# Variants of a minibinder against a Capnocytophaga DUF1493 family protein

The target is a DUF1493 family protein from Capnocytophaga, possibly a single domain of it.

Target sequence: MSFVVNTDYNKLYALIFEITNRQVTEADDNFRLEEDLGIYGDEAVDFITRYAEMFQVDVSEFPVYEYFNVEADSVSLFFRKLFGFSKKKKTLTIFDLKKGIINKKINKE

Starting binder sequence: GIREKFAEAMRAVAEAERHPSLRKIAEARQKLLDVMAEVVREHARRKRLGVPGPVPARELTTMIVEINVALGRLDDAEEEVRRNQ

The predicted pose of the binder on its target:
């Protein structure tokens, strides 16, 4: 039984609440950050940055672009040329974040 | 400094997206990889030693995330250029 690990998970749920205004619990660990919680674009960059700093998780090898729709006018303009075919994005769940806290690294295998 | 190299790398990314070519994409990618190496090294050093520096640790973490996003954008740009050749 790790009191420290449970404290970290509660901090993670609080971070999610701060960004999304949605209260999640352990029962929601299979929730996907973009698809279920609506975290994408600038919010995703902010969320991952704060997650990495709060829990000391190494995100240097985490390909954020593959897991979130990131938007920007320059990116939007470029994707106008490519957009028109469905792309499967990899998914990131709350459970994946909890594993990252334990491992101190996230690079979804 | 790191901020200037980061800004230069991001300008190169924007240029490669506006006028795509394999040369511009490769140049932007190299600039991103070079600044990433500096950012990651400095961020780790500061966390390990607790030493402050001119760029706050959270800003270094933001740069890491943004560089990874930009690398993905360049991968997409390269794919389109190669498809159109």

All structures and outcomes described here are predictions from a structural model, and none has been verified by measurement.

(1) Note on N68->I: predicted binding goes down sharply from the starting design. In the binder's third helix, N68 hydrogen-bonds to the backbone of target loop residue S60. With isoleucine there, the binder cannot be placed reliably on the target. A hydrocarbon side chain has no way to make that bond, which probably explains the loss. The starting design remains the running best.

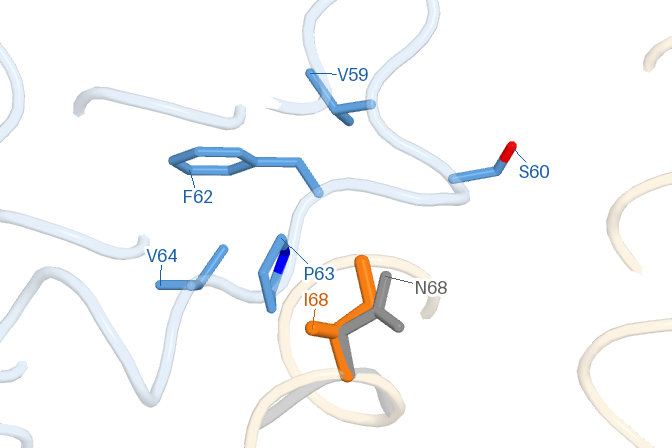
N68->I, laid onto the earlier design's pose near target V59, S60 and F62, with the old side chain in gray, the new one in orange and target residues in blue. Only one of the repeated predictions is pictured each time, with dashes for its possible hydrogen bonds; a bond that most other predictions lack is treated as absent in the text.

(2) Against the running best, E66->K likely wins on predicted binding. Binder E66, in helix 3, only grazes target V45, whereas lysine packs against it. Binder R58 also gains packing against target R50. The longer aliphatic stem of lysine plausibly covers the valine better, and its positive charge may suit a target helix that carries D46. K66 is carried forward.

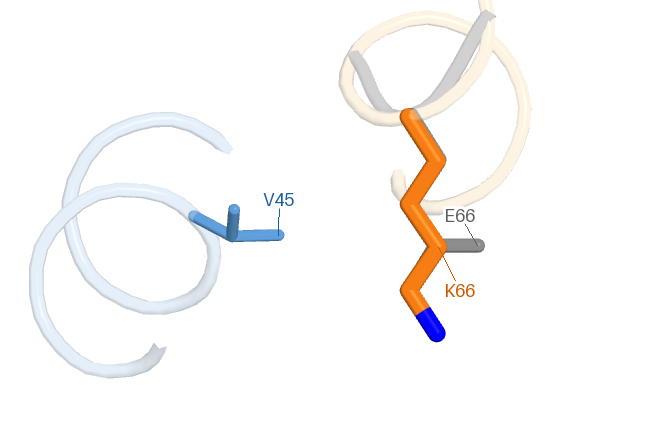
E66->K beside target V45.

(3) In silico, R58->H should lower affinity for the target. In binder helix 3, R58 forms a salt bridge with target D46, packs against R50 and E53, and makes a backbone hydrogen bond with E53. Histidine merely brushes target T49, R50 and E53. Shorter and mostly uncharged, it apparently gives up more than it gains by easing the like-charge approach to R50. R58 is retained.

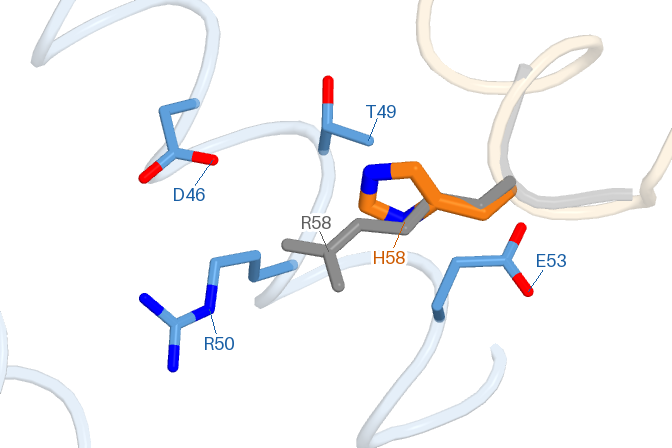
R58->H with target D46, T49, R50 and E53.

(4) R73->L seems to leave predicted affinity intact. Both side chains rest against target Y65 from binder helix 3, suggesting that this contact depends on nonpolar surface more than on charge. A new contact between binder E17 and target V75 brings no evident net benefit. The mutation is not kept.

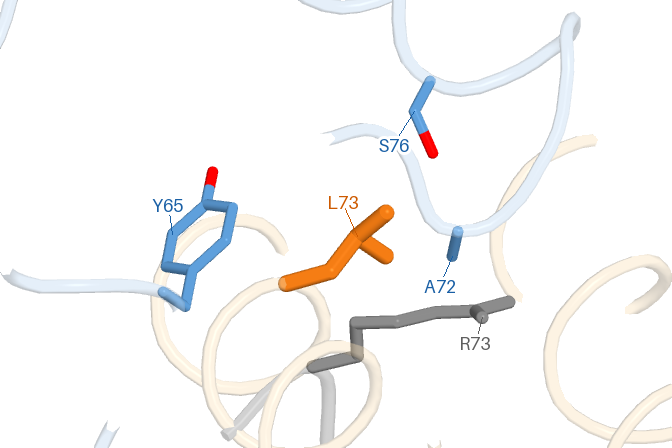
R73->L with target Y65, A72 and S76.

(5) Note on G72->E: computed binding goes down steeply. Binder G72, in helix 3, lies in glancing contact with target Y65, and the glutamate design has no dependable bound arrangement. Glycine may let the helix approach the target closely, leaving little room for a long, charged side chain, although no reliable contacts are available to confirm this. G72 stays.

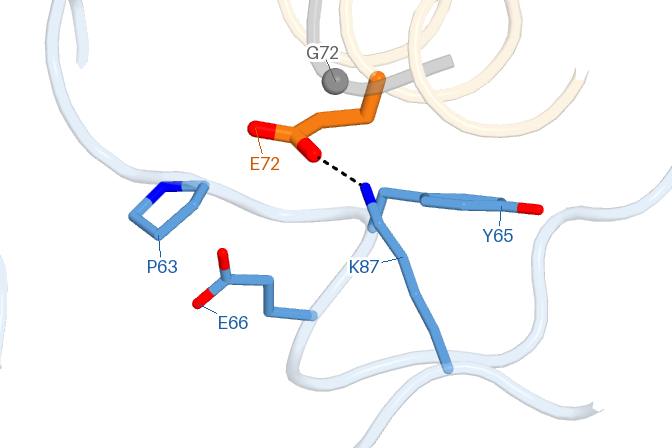
G72->E near target P63, Y65, E66 and K87.

(6) Against the running best, E79->K likely ties on modelled binding. The mutation, in binder helix 3, replaces a salt bridge to target K87 with a pairing of like charges. The contacts alone would suggest a penalty and do not explain the tie. Perhaps these flexible side chains are solvated well enough that their charges matter little. E79 is retained.

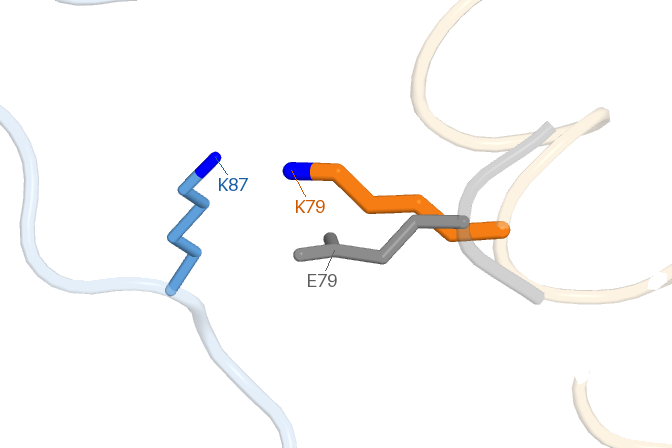
E79->K beside target K87.

(7) In silico, K66->H should lower affinity for the target. Binder K66 lies against target V45, while histidine hardly reaches it. The result supports the idea that a long, flexible, positive side chain suits this position, though it does not separate reach from charge. The running best keeps K66.

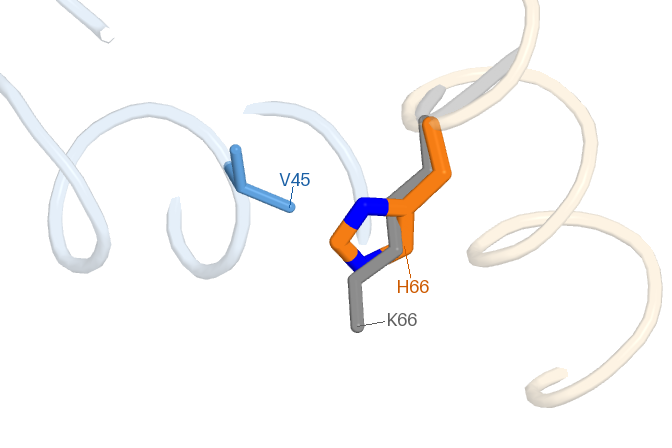
K66->H beside target V45.

(8) N68->L seems to diminish predicted affinity greatly. In the running best, binder N68 hydrogen-bonds to the backbone of target V59 and S60, and the leucine design yields no trustworthy complex. Leucine resembles asparagine in size and branching but, like isoleucine, has no polar group. The missing hydrogen bonds are therefore the likely cause, and N68 stays.

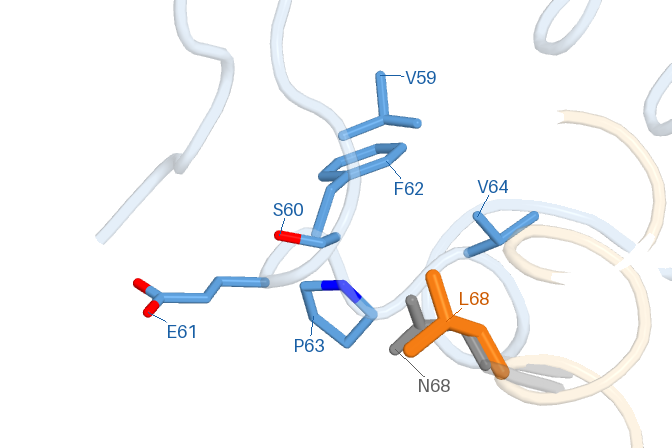
N68->L alongside target residues V59 through V64.

(9) Note on K47->H: predicted binding stays put. K47, in binder helix 2, makes only marginal contact with target loop residue Q56, whereas histidine packs against it and forms a hydrogen bond. The added contacts bring no clear advantage, possibly because water serves the glutamine about as well. The mutation is not carried forward.

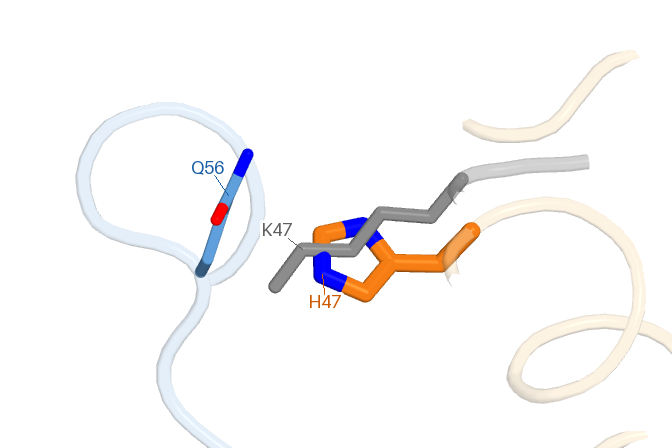
K47->H beside target Q56.

(10) Against the running best, K66->D likely loses heavily on computed binding. Lysine's packing against target V45 gives way to a design with no well-defined position on the target. Aspartate is probably too short to cover the valine, and its negative charge may be unwelcome near target D46. Glutamate, histidine and aspartate all fare worse here than lysine, which is retained.

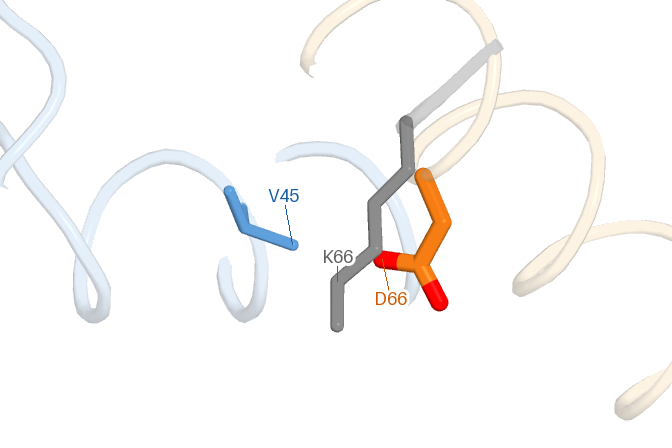
K66->D beside target V45.

(11) In silico, V40->N should lower affinity for the target. V40, in binder helix 2, just skims target S60, and asparagine makes no persistent target contact. Binder R58 also loses its packing against target R50. So slight a direct contact hints at an indirect effect, in which a polar replacement for valine disturbs how the binder's helices sit together. V40 stays.

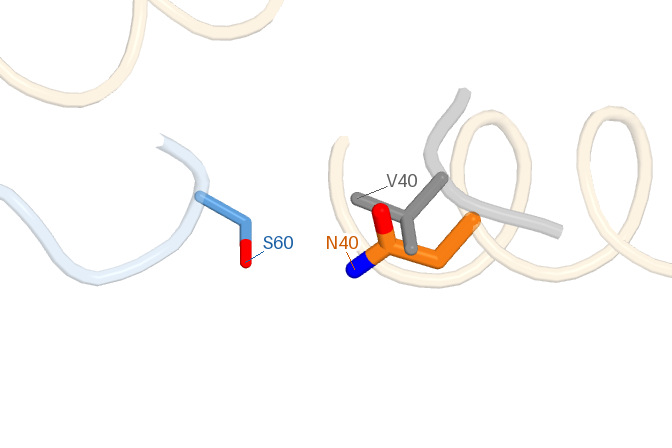
V40->N near target S60.

(12) M36->K seems to enhance predicted affinity greatly. M36, in binder helix 2, scarcely meets target S60, but lysine hydrogen-bonds to its backbone. The lysine amine can donate to a backbone carbonyl as methionine cannot, plausibly anchoring helix 2 to the loop that binder N68 already holds. The gain comes despite the loss of packing between binder I64 and target V59. K36 joins K66 in the running best.

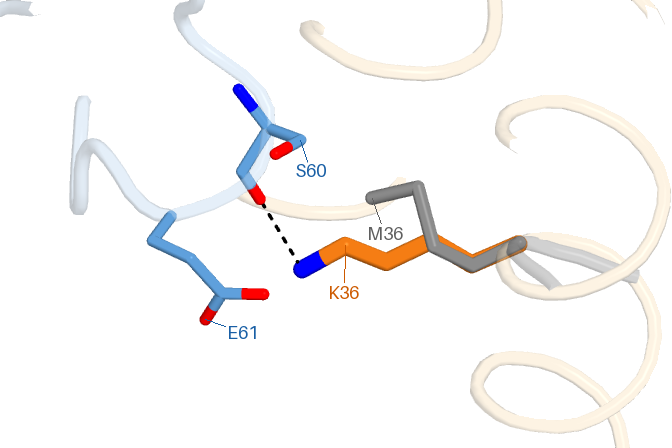
M36->K with target S60 and E61.

(13) Note on T62->R: modelled binding goes up. T62, in binder helix 3, has only a faint contact with target T49. Arginine packs against target V45 and forms a salt bridge with D46, while binder V65 gains packing against target I48. A long stem ending in a positive charge appears well matched to these adjacent nonpolar and acidic residues. R62 is carried forward with K36 and K66.

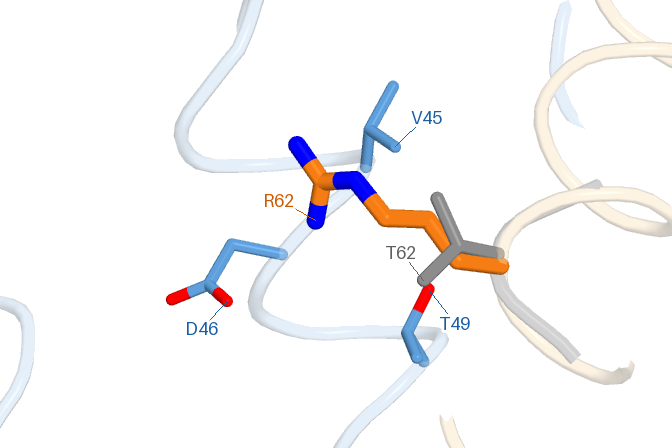
T62->R with target V45, D46 and T49.

(14) Against the running best, D76->E likely ties on predicted binding. D76, in binder helix 3, packs against and hydrogen-bonds to target Y65, and it forms a salt bridge with target K87. Glutamate preserves the Y65 interactions but loses the bridge and approaches the like charge of target E71. The tie suggests that the tyrosine is the more important partner. D76 is retained.

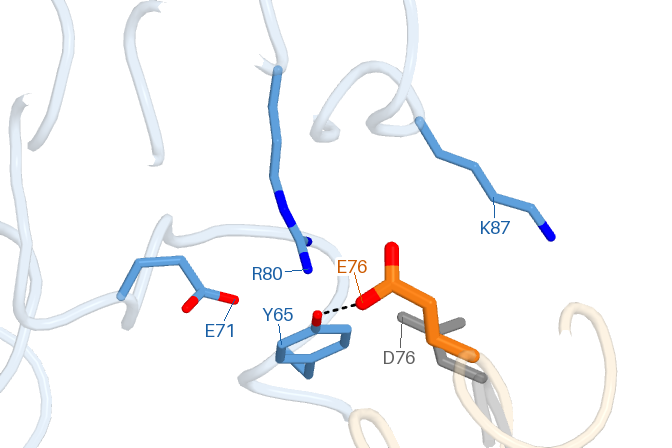
D76->E with target Y65, E71, R80 and K87.

(15) In silico, D76->I should lower affinity for the target. Isoleucine gives up the contacts with target Y65 and K87 and leans on target F85 instead, while binder A77 picks up packing against target F79. These nonpolar contacts apparently do not compensate. Since glutamate loses the K87 bridge without clear cost, losing Y65 is the more probable cause. D76 stays.

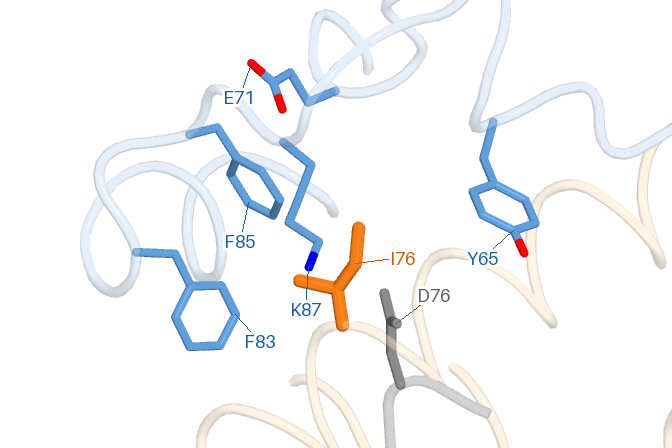
D76->I with target Y65, F83, F85 and K87.

(16) A44->T seems to leave computed affinity intact. Neither residue at this position in binder helix 2 keeps up a contact with the target, so a modest change in size and polarity presumably has little effect on the interface. The running best keeps A44.

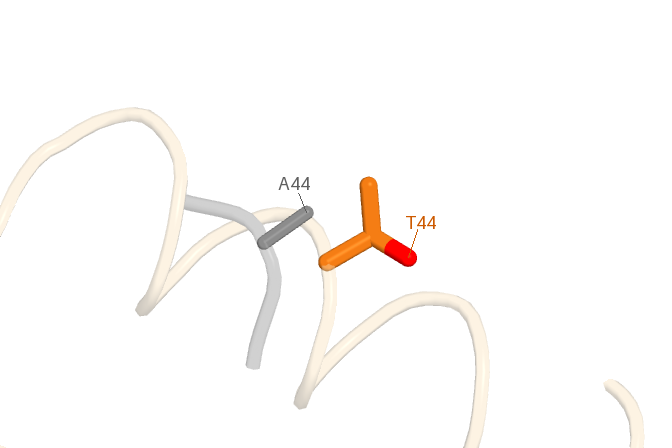
A44->T, with no target residue close enough to be drawn.

(17) Note on R58->N: predicted binding stays put. In the running best, binder R58 packs against target E53 and sits near the like charge of R50, while asparagine only brushes target T49 and E53. Unlike in design 3, R58 has no salt bridge with target D46 to lose, and binder R62 now supplies one. That may be why a shorter residue is tolerated here, although both the replacement and the background differ. R58 is retained.

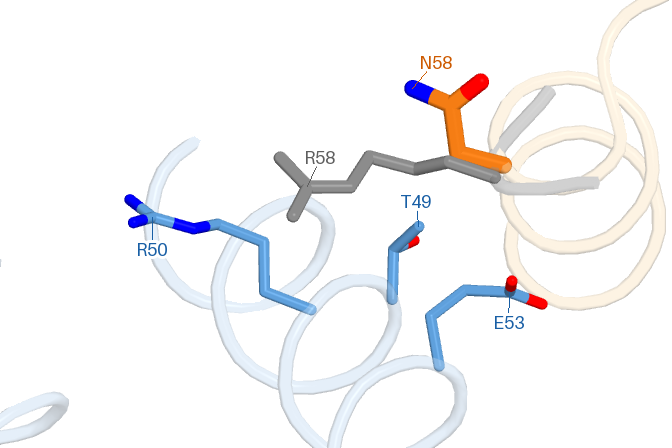
R58->N with target T49, R50 and E53.

(18) Against the running best, N68->D likely loses on modelled binding. Binder N68 now hydrogen-bonds to the backbone of target V59, S60 and F62. Aspartate makes only light contact with these residues and target Y65, and binder V65 loses its packing against target I48. Aspartate has nearly the shape of asparagine but lacks its amide donor, so the loop's carbonyls probably go unsatisfied. N68 stays.

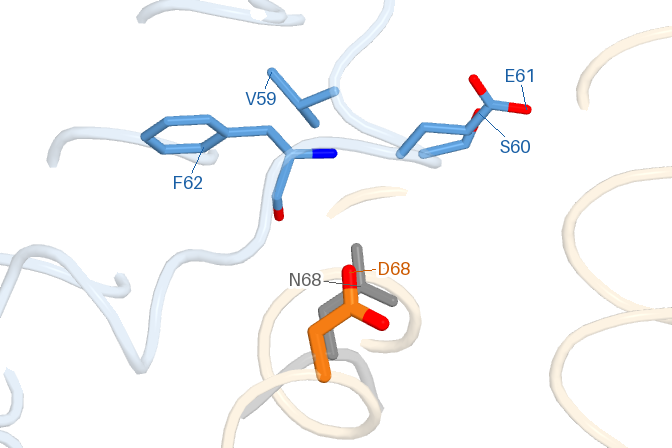
N68->D with target V59, S60, E61 and F62.

(19) In silico, N68->Y should lower affinity for the target by a wide margin. Tyrosine keeps a hydrogen bond to the backbone of target S60 and packs along S60 through P63, but the bonds to V59 and F62 disappear. Binder H43 also loses its hydrogen bond to target E53, and binder V65 and V69 come away from target I48 and V64, respectively. The bulky ring probably pries the wider interface apart. The mutation is not kept.

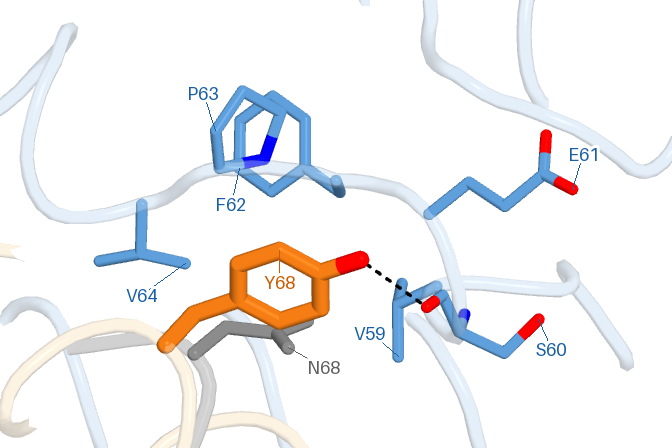
N68->Y alongside target residues V59 through V64.

The best design overall is design 13, which carries M36->K, T62->R and E66->K. It is predicted to bind far better than the starting design, and its interface is modelled with confidence.

Final binder sequence: GIREKFAEAMRAVAEAERHPSLRKIAEARQKLLDVKAEVVREHARRKRLGVPGPVPARELTRMIVKINVALGRLDDAEEEVRRNQ

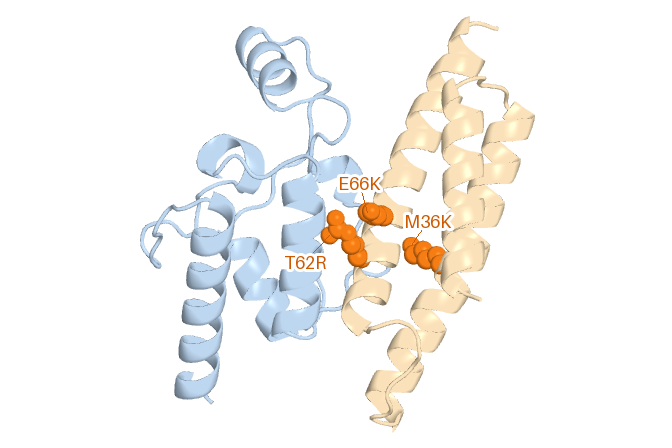
The final complex, with the target in pale blue, the binder in pale orange and the side chains that differ from the start as orange spheres.

The predictions favor a binder that offers hydrogen bonds to the backbone of the target loop from V59 to F62. Binder position 68 needs the compact amide of asparagine, which outperforms every aliphatic, acidic and aromatic replacement tried. Lysine at binder position 36 reaches the same loop and gives the largest predicted gain.

Along the target helix bearing V45 and D46, the predictions favor long, positive side chains, namely arginine at binder position 62 and lysine at 66. Target Y65 is best served by an acidic hydrogen-bonding partner at binder position 76, either aspartate or glutamate, with packing from arginine or leucine at 73. Binder H43 and T61 hydrogen-bond to target E53, and binder I64, V65 and V69 supply nonpolar packing, but none of these is tested by mutation.

The changes to avoid in the binder, by these predictions, are replacing N68, shortening or acidifying K66, and placing glutamate at 72, asparagine at 40 or isoleucine at 76. Binder positions 44, 47 and 79 tolerate the mutations tried, and position 58 accepts asparagine in a design that already carries K36 and R62.